# Reading the interface between a nanobody and ribosomal protein uS10

The starting design is a nanobody that rests its CDR2 and CDR3 loops against the small ribosomal subunit protein uS10 of Synechocystis sp.

Target: MATLQQQKIRIRLKAFDRRLLDTSCDKIVDTANRTNAAAVGPIPLPTKRKIYCVLRSPHVDKDSREHFETRTHRRIIDIYQPSSKTIDALMKLDLPAGVDIEVKL

Starting nanobody: EVQLLESGGGEVQPGGSLRLSCAASGFTVSDYAMSWYRQAPGKQREWVSHINYGGKTYYAESVKGRFTISRDNAKNTLYLQMSSLRAEDTAVYYCARHYVEDEEIQVVWGQGTLVTVKP

Folding the sequences together gives this model.
Amino acid sequence: MATLQQQKIRIRLKAFDRRLLDTSCDKIVDTANRTNAAAVGPIPLPTKRKIYCVLRSPHVDKDSREHFETRTHRRIIDIYQPSSKTIDALMKLDLPAGVDIEVKL
Amino acid sequence: EVQLLESGGGEVQPGGSLRLSCAASGFTVSDYAMSWYRQAPGKQREWVSHINYGGKTYYAESVKGRFTISRDNAKNTLYLQMSSLRAEDTAVYYCARHYVEDEEIQVVWGQGTLVTVKP
């Protein structure tokens, strides 16, 4: 019994720079649309936070401590029924180094 | 409880227009990515249009220029304005809300509304 299986590509993106992340997501969605694949997203995932506690000066009391926070913004995009053209276009897409991408098939 | 209720389907002549509505309850439409899909008899459900949470809109090539997705946040309702309808647009149209659970995109479907374009 031969049936068409629904295929999808899941793309998770993360970056410290929100603007860079959103631009990269737009490129992915535009690429999918140009190749007639259905893109769902970008949908935000919970932001990952890391908090670091450092002293401003070695001779200042503990009440003068600074807290540094890094935030990793995350997005998820599902692309349904991608063609070989869609996959080729996504693989050739030039994304900035500050954006980390995880692709699952 | 999250619910999507489509309305506005019916029979129309080729070249005619219809506006589909999707009344939402249990969530705020502007907080979620939402889509329209359609399914003709004997065919797979096909994506039609998408509006992301930021309001950017996307369309399948087959409907681009003829269909417009929009939302009214005051009425908590998603719309699909269809014009220049063709026989191949005949299908049951579904409203969909997308959300993330367990780091996967999930879908809540409406019940569908039938659009028939008479030859």
């Amino acid at each position: 019994m031969a049936t068409l299986q629904q295929q999808k590509i899941r793309i998770r993106l993360k970056a410290f720079d929100r603007r860079l992340l959103d631009t990269s997501c737009d490129k992915i969605v535009d690429t999918a649309n140009r190749t007639n694949a259905a893109a769902v997203g970008p949908i935000p995932l919970p932001t990952k936070r890391k908090i670091y506690c450092v002293l401003r000066s070695p001779h200042v009391d503990k009440d003068s401590r600074e807290h540094f926070e890094t935030r990793t913004h995350r997005r998820i995009i599902d692309i349904y029924q991608p063609s070989s053209k869609t996959i080729d276009a996504l693989m050739k897409l030039d994304l900035p180094a500050g954006v980390d991408i995880e692709v699952k098939l | 409880e999250v619910q999507l209720l489509e309305s506005g389907g019916g029979e129309v002549q080729p070249g005619g227009s219809l506006r589909l509505s999707c009344a939402a309850s249990g969530f705020t439409v502007s907080d979620y990515a939402m889509s329209w899909y359609r399914q003709a008899p004997g065919k797979q459900r096909e994506w039609v249009s998408h509006i992301n949470y930021g309001g950017k809109t996307y369309y399948a090539e087959s409907v681009k220029g003829r269909f417009t997705i929009s939302r009214d946040n005051a009425k908590n309702t998603l719309y699909l304005q269809m014009s220049s309808l063709r026989a191949e647009d005949t299908a049951v149209y579904y409203c969909a809300r997308h959300y993330v659970e367990d780091e996967e995109i999930q879908v809540v479907w409406g019940q569908g509304t039938l659009v028939t374009v008479k030859p």

Residues are numbered sequentially along each chain, not by an antibody scheme. CDR2 lies against the target helix carrying Asp26, Val29 and Asn33, and against the strand and loop from Val40 to Pro44. CDR3 covers a hydrophobic patch around target Val40, Ile43 and Ile76, and pairs with Arg10 and Arg74. All structures and binding outcomes here are computational estimates, and none has been measured. Each mutant is compared with its parent, the best design up to that point.

## His98Ser

Problem: His98 in CDR3 rests against target Val40. What happens if it becomes serine?

Solution: The modelled interaction gets weaker, and the parent stays. No reliable binding arrangement emerges. Serine may be too short to cover Val40.

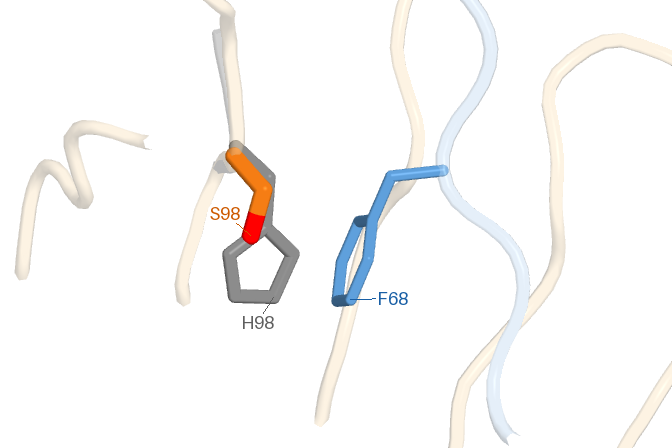
His98Ser near target Phe68, with the parent laid onto the new pose, the old side chain gray, the new one orange and the target blue. Throughout, dashed lines are the polar contacts of just the one model drawn; some don't hold up in repeat predictions, and the text doesn't count them.

## Tyr58Val and Ile105Ala

Problem: Tyr58 in CDR2 touches target Val29 and Asn33, while Ile105 in CDR3 sits among target Val40, Ile43, Ile76, Ile77 and Asp78. How do the smaller valine and alanine fare?

Solution: The predicted effect is negative, so both are dropped. The mutant cannot be placed with confidence. Lost hydrophobic surface is a plausible cause, though either change could be responsible.

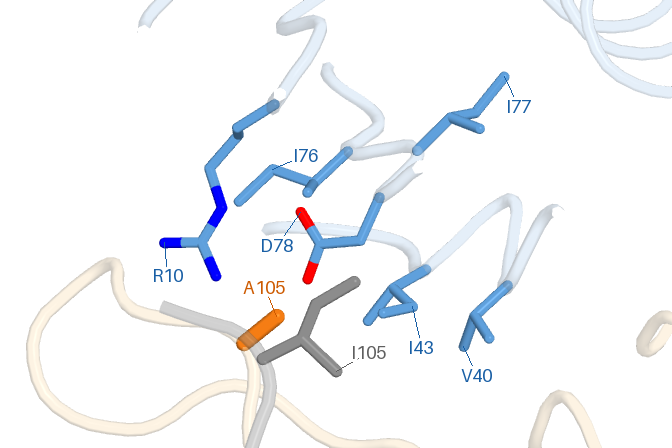
Ile105Ala among target Val40, Ile43 and Ile76.

## Tyr53Gln and Ile105Val

Problem: Tyr53 in CDR2 lies against target Pro44. What if it becomes glutamine while binder Ile105, on the hydrophobic patch, shortens to valine?

Solution: Predicted binding weakens, and the parent stands. The pose is uncertain. Aromatic rings suit proline, so losing the ring may matter, as may trimming the isoleucine.

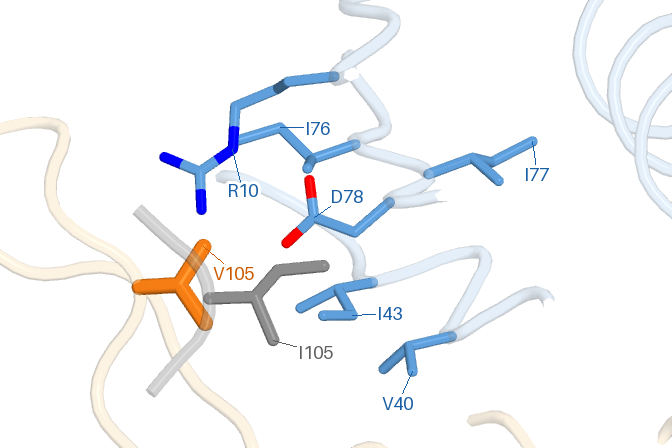
Ile105Val among target Val40, Ile43 and Ile76.

## Tyr58Arg

Problem: Binder Tyr58 leans on Val29 and Asn33 of the target helix. What does arginine do in its place?

Solution: The modelled interaction gets much stronger, and this mutant becomes the parent. Arg58 keeps both helix contacts, touches target Ala39 and hydrogen-bonds to the backbone of Ala39 and Gly41. Nearby, binder His50 now presses against target Gly41, and binder Asn52 bonds to the backbone of target Pro42. Arginine probably does two jobs: its long stem covers the helix while its tip donates hydrogen bonds to backbone carbonyls.

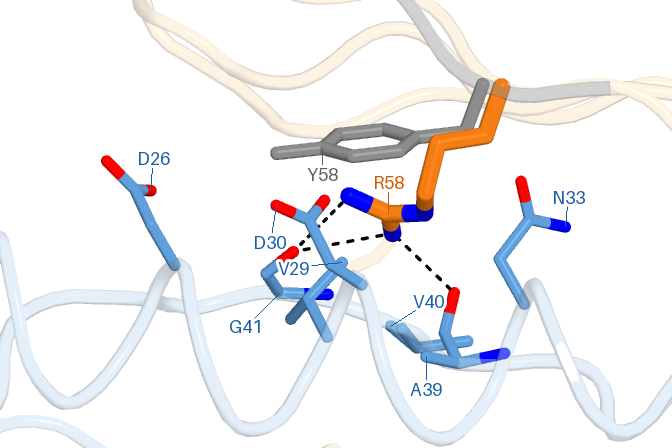
Tyr58Arg with target Val29, Asn33, Ala39 and Gly41.

## Arg58Met

Problem: Binder Arg58 links the target helix to the backbone of Ala39 and Gly41. Can methionine, also long and flexible, take over?

Solution: The predicted effect is strongly negative, and arginine stays. No dependable pose is found. Methionine cannot donate those hydrogen bonds, which suggests that length alone is insufficient.

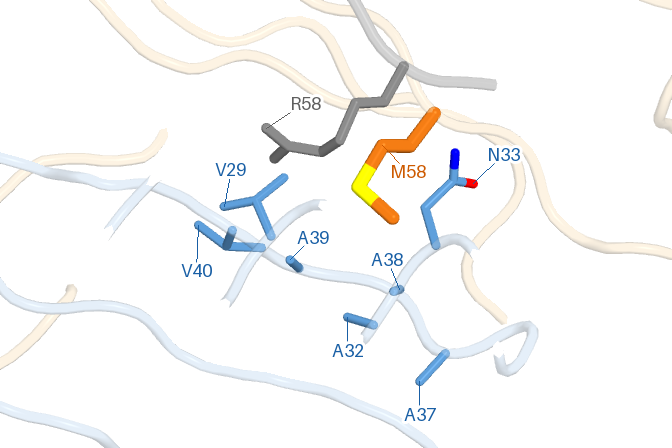
Arg58Met with target Val29, Asn33 and Ala39.

## Tyr59His and His98Trp

Problem: Tyr59 in CDR2 bonds through its backbone to target Asn33, and binder His98 touches target Val40. What follows from histidine at 59 and tryptophan at 98?

Solution: Modelled binding falls sharply, and neither is kept. The nanobody's placement becomes unclear. Tryptophan may be too bulky, but its effect cannot be separated from that of His59.

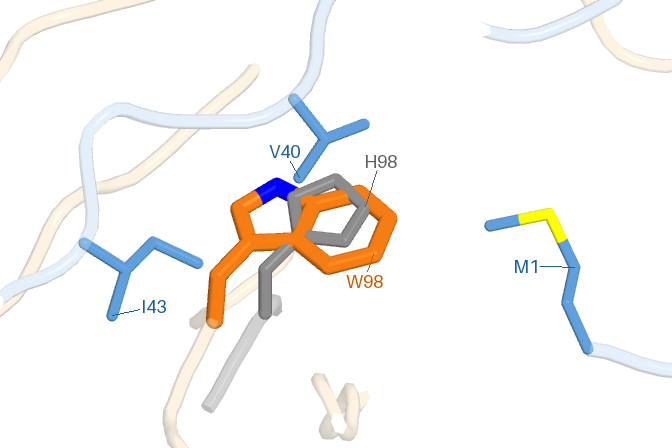
His98Trp with target Met1, Val40 and Ile43.

## Arg58Tyr and His98Tyr

Problem: Binder Arg58 holds the target helix and backbone, and binder His98 meets target Val40. What if both become tyrosine?

Solution: The modelled interaction gets weaker, leaving the parent in place. The pose shifts: Tyr58 touches only target Asn33, and Tyr98 meets target Val40 and Tyr80. The framework gains contacts, but binder His50 loses target Gly41 and binder Ala33 loses target Ile43. The new contacts apparently fail to repay these losses.

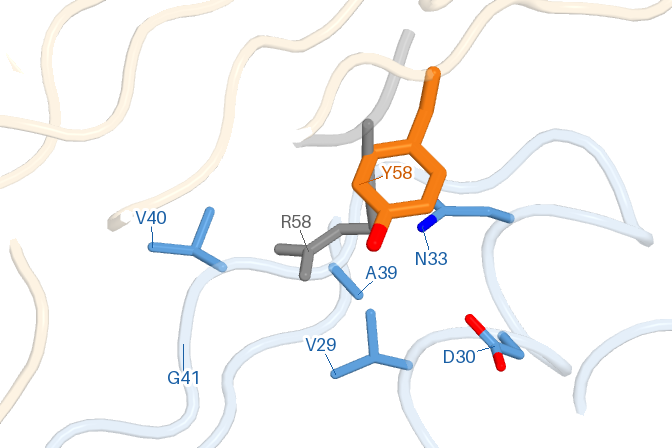
Arg58Tyr with target Val29, Asn33, Ala39 and Gly41.

## His98Tyr

Problem: With Arg58 retained, what does tyrosine do in place of binder His98, beside target Val40?

Solution: Predicted binding is much weaker, so histidine stays. Tyr98 still touches Val40 and contacts appear elsewhere, yet binder His50 and Ala33 again lose target Gly41 and Ile43. The larger ring may unseat its neighbours. This single change costs more than the preceding pair, so effects need not add up.

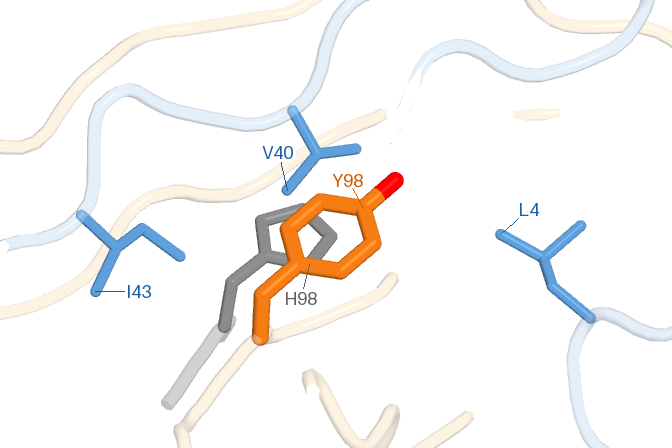
His98Tyr with target Leu4, Val40 and Ile43.

## Glu104Asp and Ile105Met

Problem: In CDR3, Glu104 forms a salt bridge with target Arg10, and Ile105 covers the hydrophobic patch. How do aspartate and methionine compare?

Solution: A large negative effect is predicted, and the pair is discarded. Asp104 pairs with target Arg10 and Arg12, while Met105 keeps the patch and adds a backbone hydrogen bond to Arg10. However, binder His50, Lys56 and Val100 lose contacts with target Gly41, Asp30 and Ile43, respectively. Local gains may come at the expense of the wider fit.

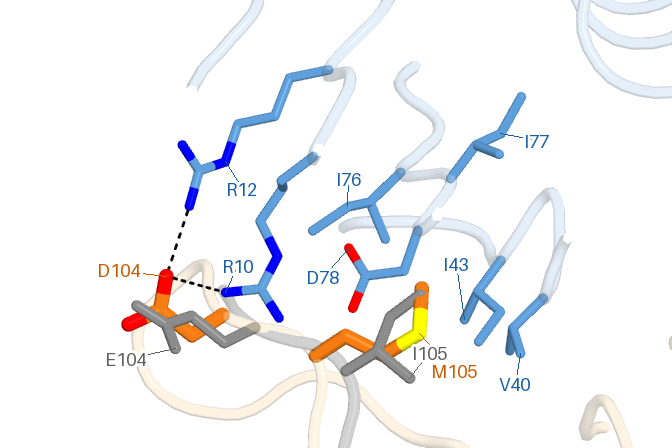
Glu104Asp and Ile105Met with target Arg10, Arg12, Val40 and Ile76.

## Lys56Asn and Arg58Glu

Problem: Lys56 in CDR2 pairs with target Asp26 and Asp30, and binder Arg58 bonds to the target backbone. What do asparagine at 56 and glutamate at 58 bring?

Solution: The modelled interaction gets far weaker, and the parent remains. No convincing pose forms. The pair replaces two positive charges with one negative beside an acidic helix and removes arginine's hydrogen-bond donors, and both effects probably hurt.

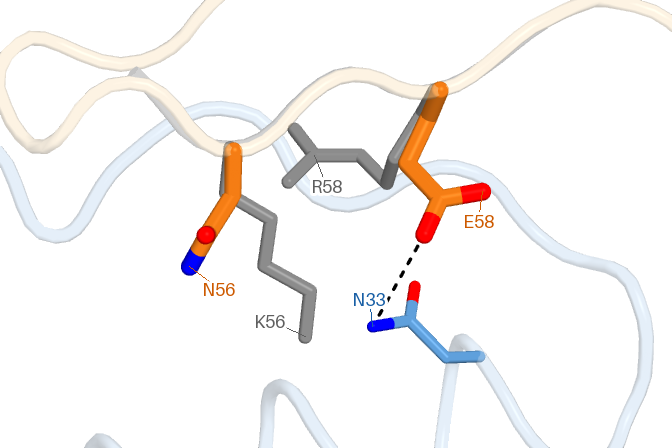
Lys56Asn and Arg58Glu near target Asn33, with the parent laid onto the new pose.

## His98Leu and Val100Tyr

Problem: In CDR3, His98 touches target Val40, and Val100 touches target Ile43 and Leu45. Does this hydrophobic surface prefer leucine and tyrosine?

Solution: The predicted effect is strongly negative, and neither carries forward. Leu98 reaches target Val40 and Ile43, and Tyr100 reaches Leu45 and Ile76. But the nanobody shifts, separating its Trp47 from target Ala38 and breaking the bond from its His50 to target Gly41. Shape seems to matter more here than hydrophobicity alone.

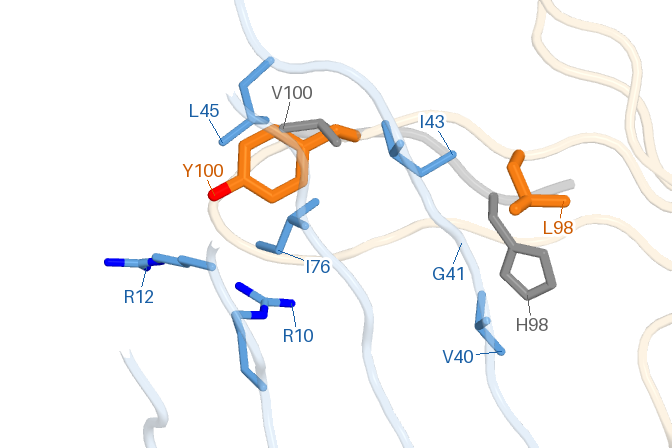
His98Leu and Val100Tyr with target Val40, Ile43, Leu45 and Ile76.

## Asn52His and Glu103Asp

Problem: Asn52 in CDR2 bonds to the backbone of target Pro42. Glu103 in CDR3 pairs with target Arg74 and bonds through its own backbone to Arg12. What if they become histidine and aspartate?

Solution: Computed binding drops steeply, so the parent is kept. The pose is unresolved. Histidine might crowd the target loop, or aspartate might fall short of Arg74.

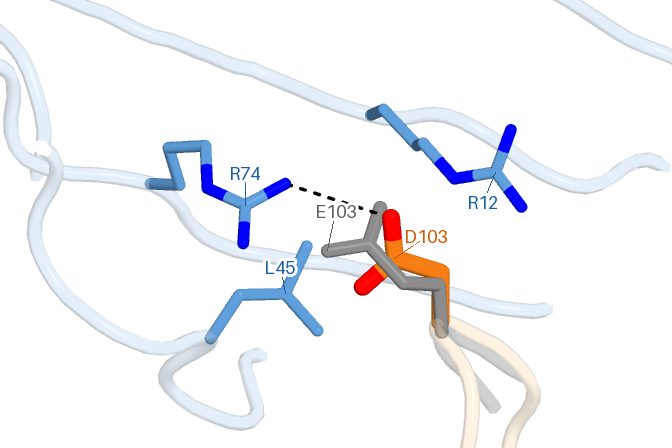
Glu103Asp with target Arg12, Leu45 and Arg74.

## His50Tyr and Arg58Ile

Problem: His50 and Arg58 in CDR2 both hydrogen-bond to the backbone of target Gly41. How do tyrosine at 50 and isoleucine at 58 perform?

Solution: The modelled interaction weakens greatly, and both are set aside. No trustworthy arrangement appears. Isoleucine's side chain cannot hydrogen-bond and tyrosine is longer than histidine, so both links to Gly41 may be lost.

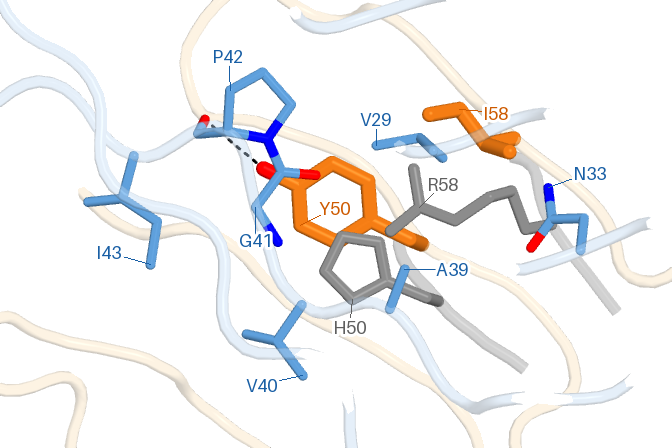
His50Tyr and Arg58Ile with target Val29, Asn33, Ala39 and Gly41.

## Ile105Met

Problem: Binder Ile105 nestles among target Val40, Ile43 and Ile76 to Asp78. What does methionine do when Glu104 is left alone?

Solution: The predicted effect is negative, and isoleucine stays. Met105 keeps those neighbours and adds a backbone bond to target Arg10. Binder Arg58 gains a salt bridge to target Asp30, but Lys56 loses both of its own. Branched isoleucine may seat the nanobody better. The larger loss in the earlier pair suggests that Glu104Asp adds a cost there.

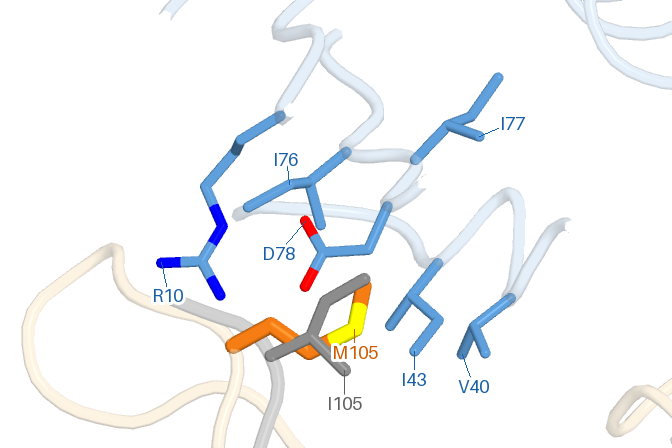
Ile105Met with target Arg10, Val40, Ile43 and Ile76.

## Asn52Asp and Val100Ala

Problem: Binder Asn52 bonds to the backbone of target Pro42, and binder Val100 touches target Ile43 and Leu45. What comes of aspartate at 52 and alanine at 100?

Solution: The modelled interaction gets stronger, and both changes enter the parent. Asp52 loses the hydrogen bond and sits near the like charge of target Asp26, while Ala100 only grazes target Ile43, Pro44 and Leu45. These contacts do not explain the gain, and neither change can be credited alone.

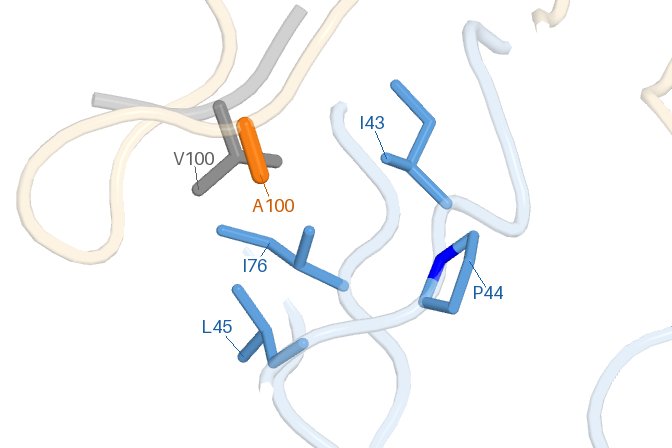
Val100Ala with target Ile43, Pro44, Leu45 and Ile76.

## Arg58Tyr and Tyr59Ser

Problem: Binder Arg58 still bonds to target Ala39 and Gly41, and the backbone of binder Tyr59 to target Asn33. How does this parent take tyrosine at 58 and serine at 59?

Solution: Predicted binding becomes far weaker, and the parent is unchanged. The mutant has no well-defined placement. Losing arginine's hydrogen bonds is a likely cause, though Ser59 may contribute.

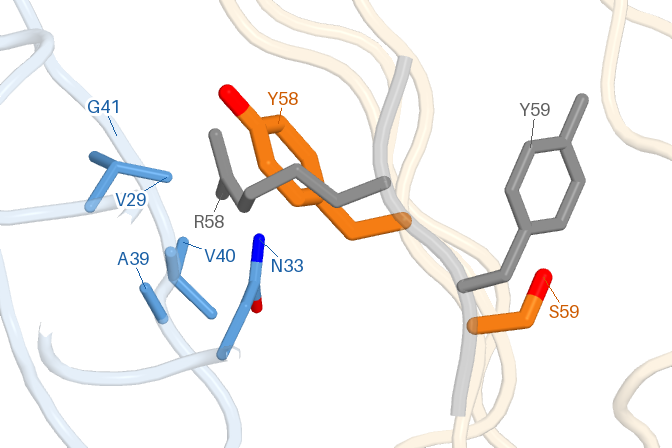
Arg58Tyr and Tyr59Ser with target Val29, Asn33, Ala39 and Gly41.

## Ser30Asp and Gly54Arg

Problem: Neither Ser30 in CDR1 nor Gly54 in CDR2 touches the target consistently. What happens with aspartate at 30 and arginine at 54?

Solution: The predicted effect is slightly positive, and both are kept. Arg54 forms a salt bridge with target Asp26, while binder Asp30 finds no lasting partner on the target. Binder Lys56 loses its bridge to target Asp30. Trading one bridge for another may explain the small margin, although the two changes are not tested separately.

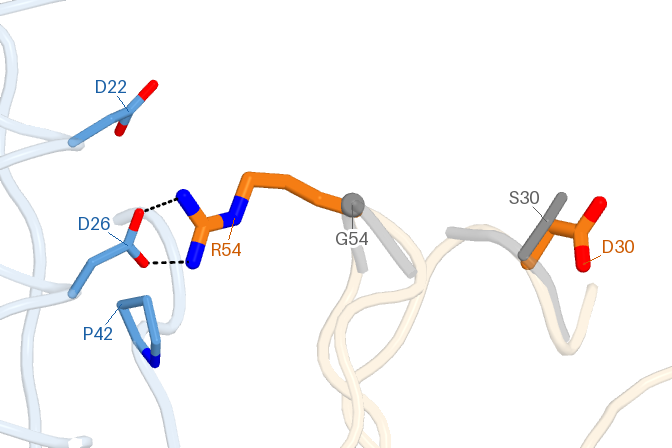
Ser30Asp and Gly54Arg with target Asp22, Asp26 and Pro42.

## The resulting design

The best design overall carries Ser30Asp, Asn52Asp, Gly54Arg, Tyr58Arg and Val100Ala. Its interface is confidently modelled, and its predicted interaction is much stronger than that of the starting design.

Final nanobody: EVQLLESGGGEVQPGGSLRLSCAASGFTVDDYAMSWYRQAPGKQREWVSHIDYRGKTRYAESVKGRFTISRDNAKNTLYLQMSSLRAEDTAVYYCARHYAEDEEIQVVWGQGTLVTVKP

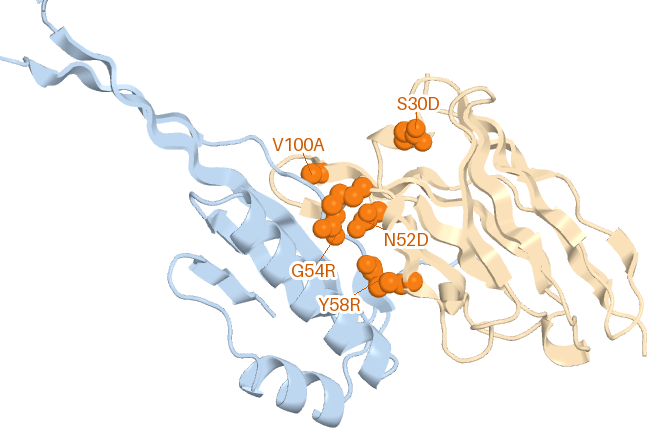
The whole final complex, with the target pale blue, the binder pale orange and the side chains that differ from the start as orange spheres.

## What uS10 wants from a binder

The predictions most clearly favor arginine at binder position 58, lying across target Val29 and Asn33 and bonding to the backbone of Ala39 and Gly41, with binder His50 sharing the hold on Gly41. Positive side chains at 56 and, more tentatively, 54 suit target Asp26.

In CDR3, they favor histidine at 98 and branched isoleucine at 105 on the hydrophobic patch, with glutamates at 103 and 104 reaching target Arg74 and Arg10. Alanine at 100 and aspartate at 52 are supported only as a pair.

They argue against hydrophobic or acidic replacements for Arg58, smaller or bulkier substitutes for His98, and shortening or unbranching Ile105, though some of this evidence comes from paired changes. Above all, they disfavor new contacts gained at the cost of CDR2's hold on the target backbone and acidic helix.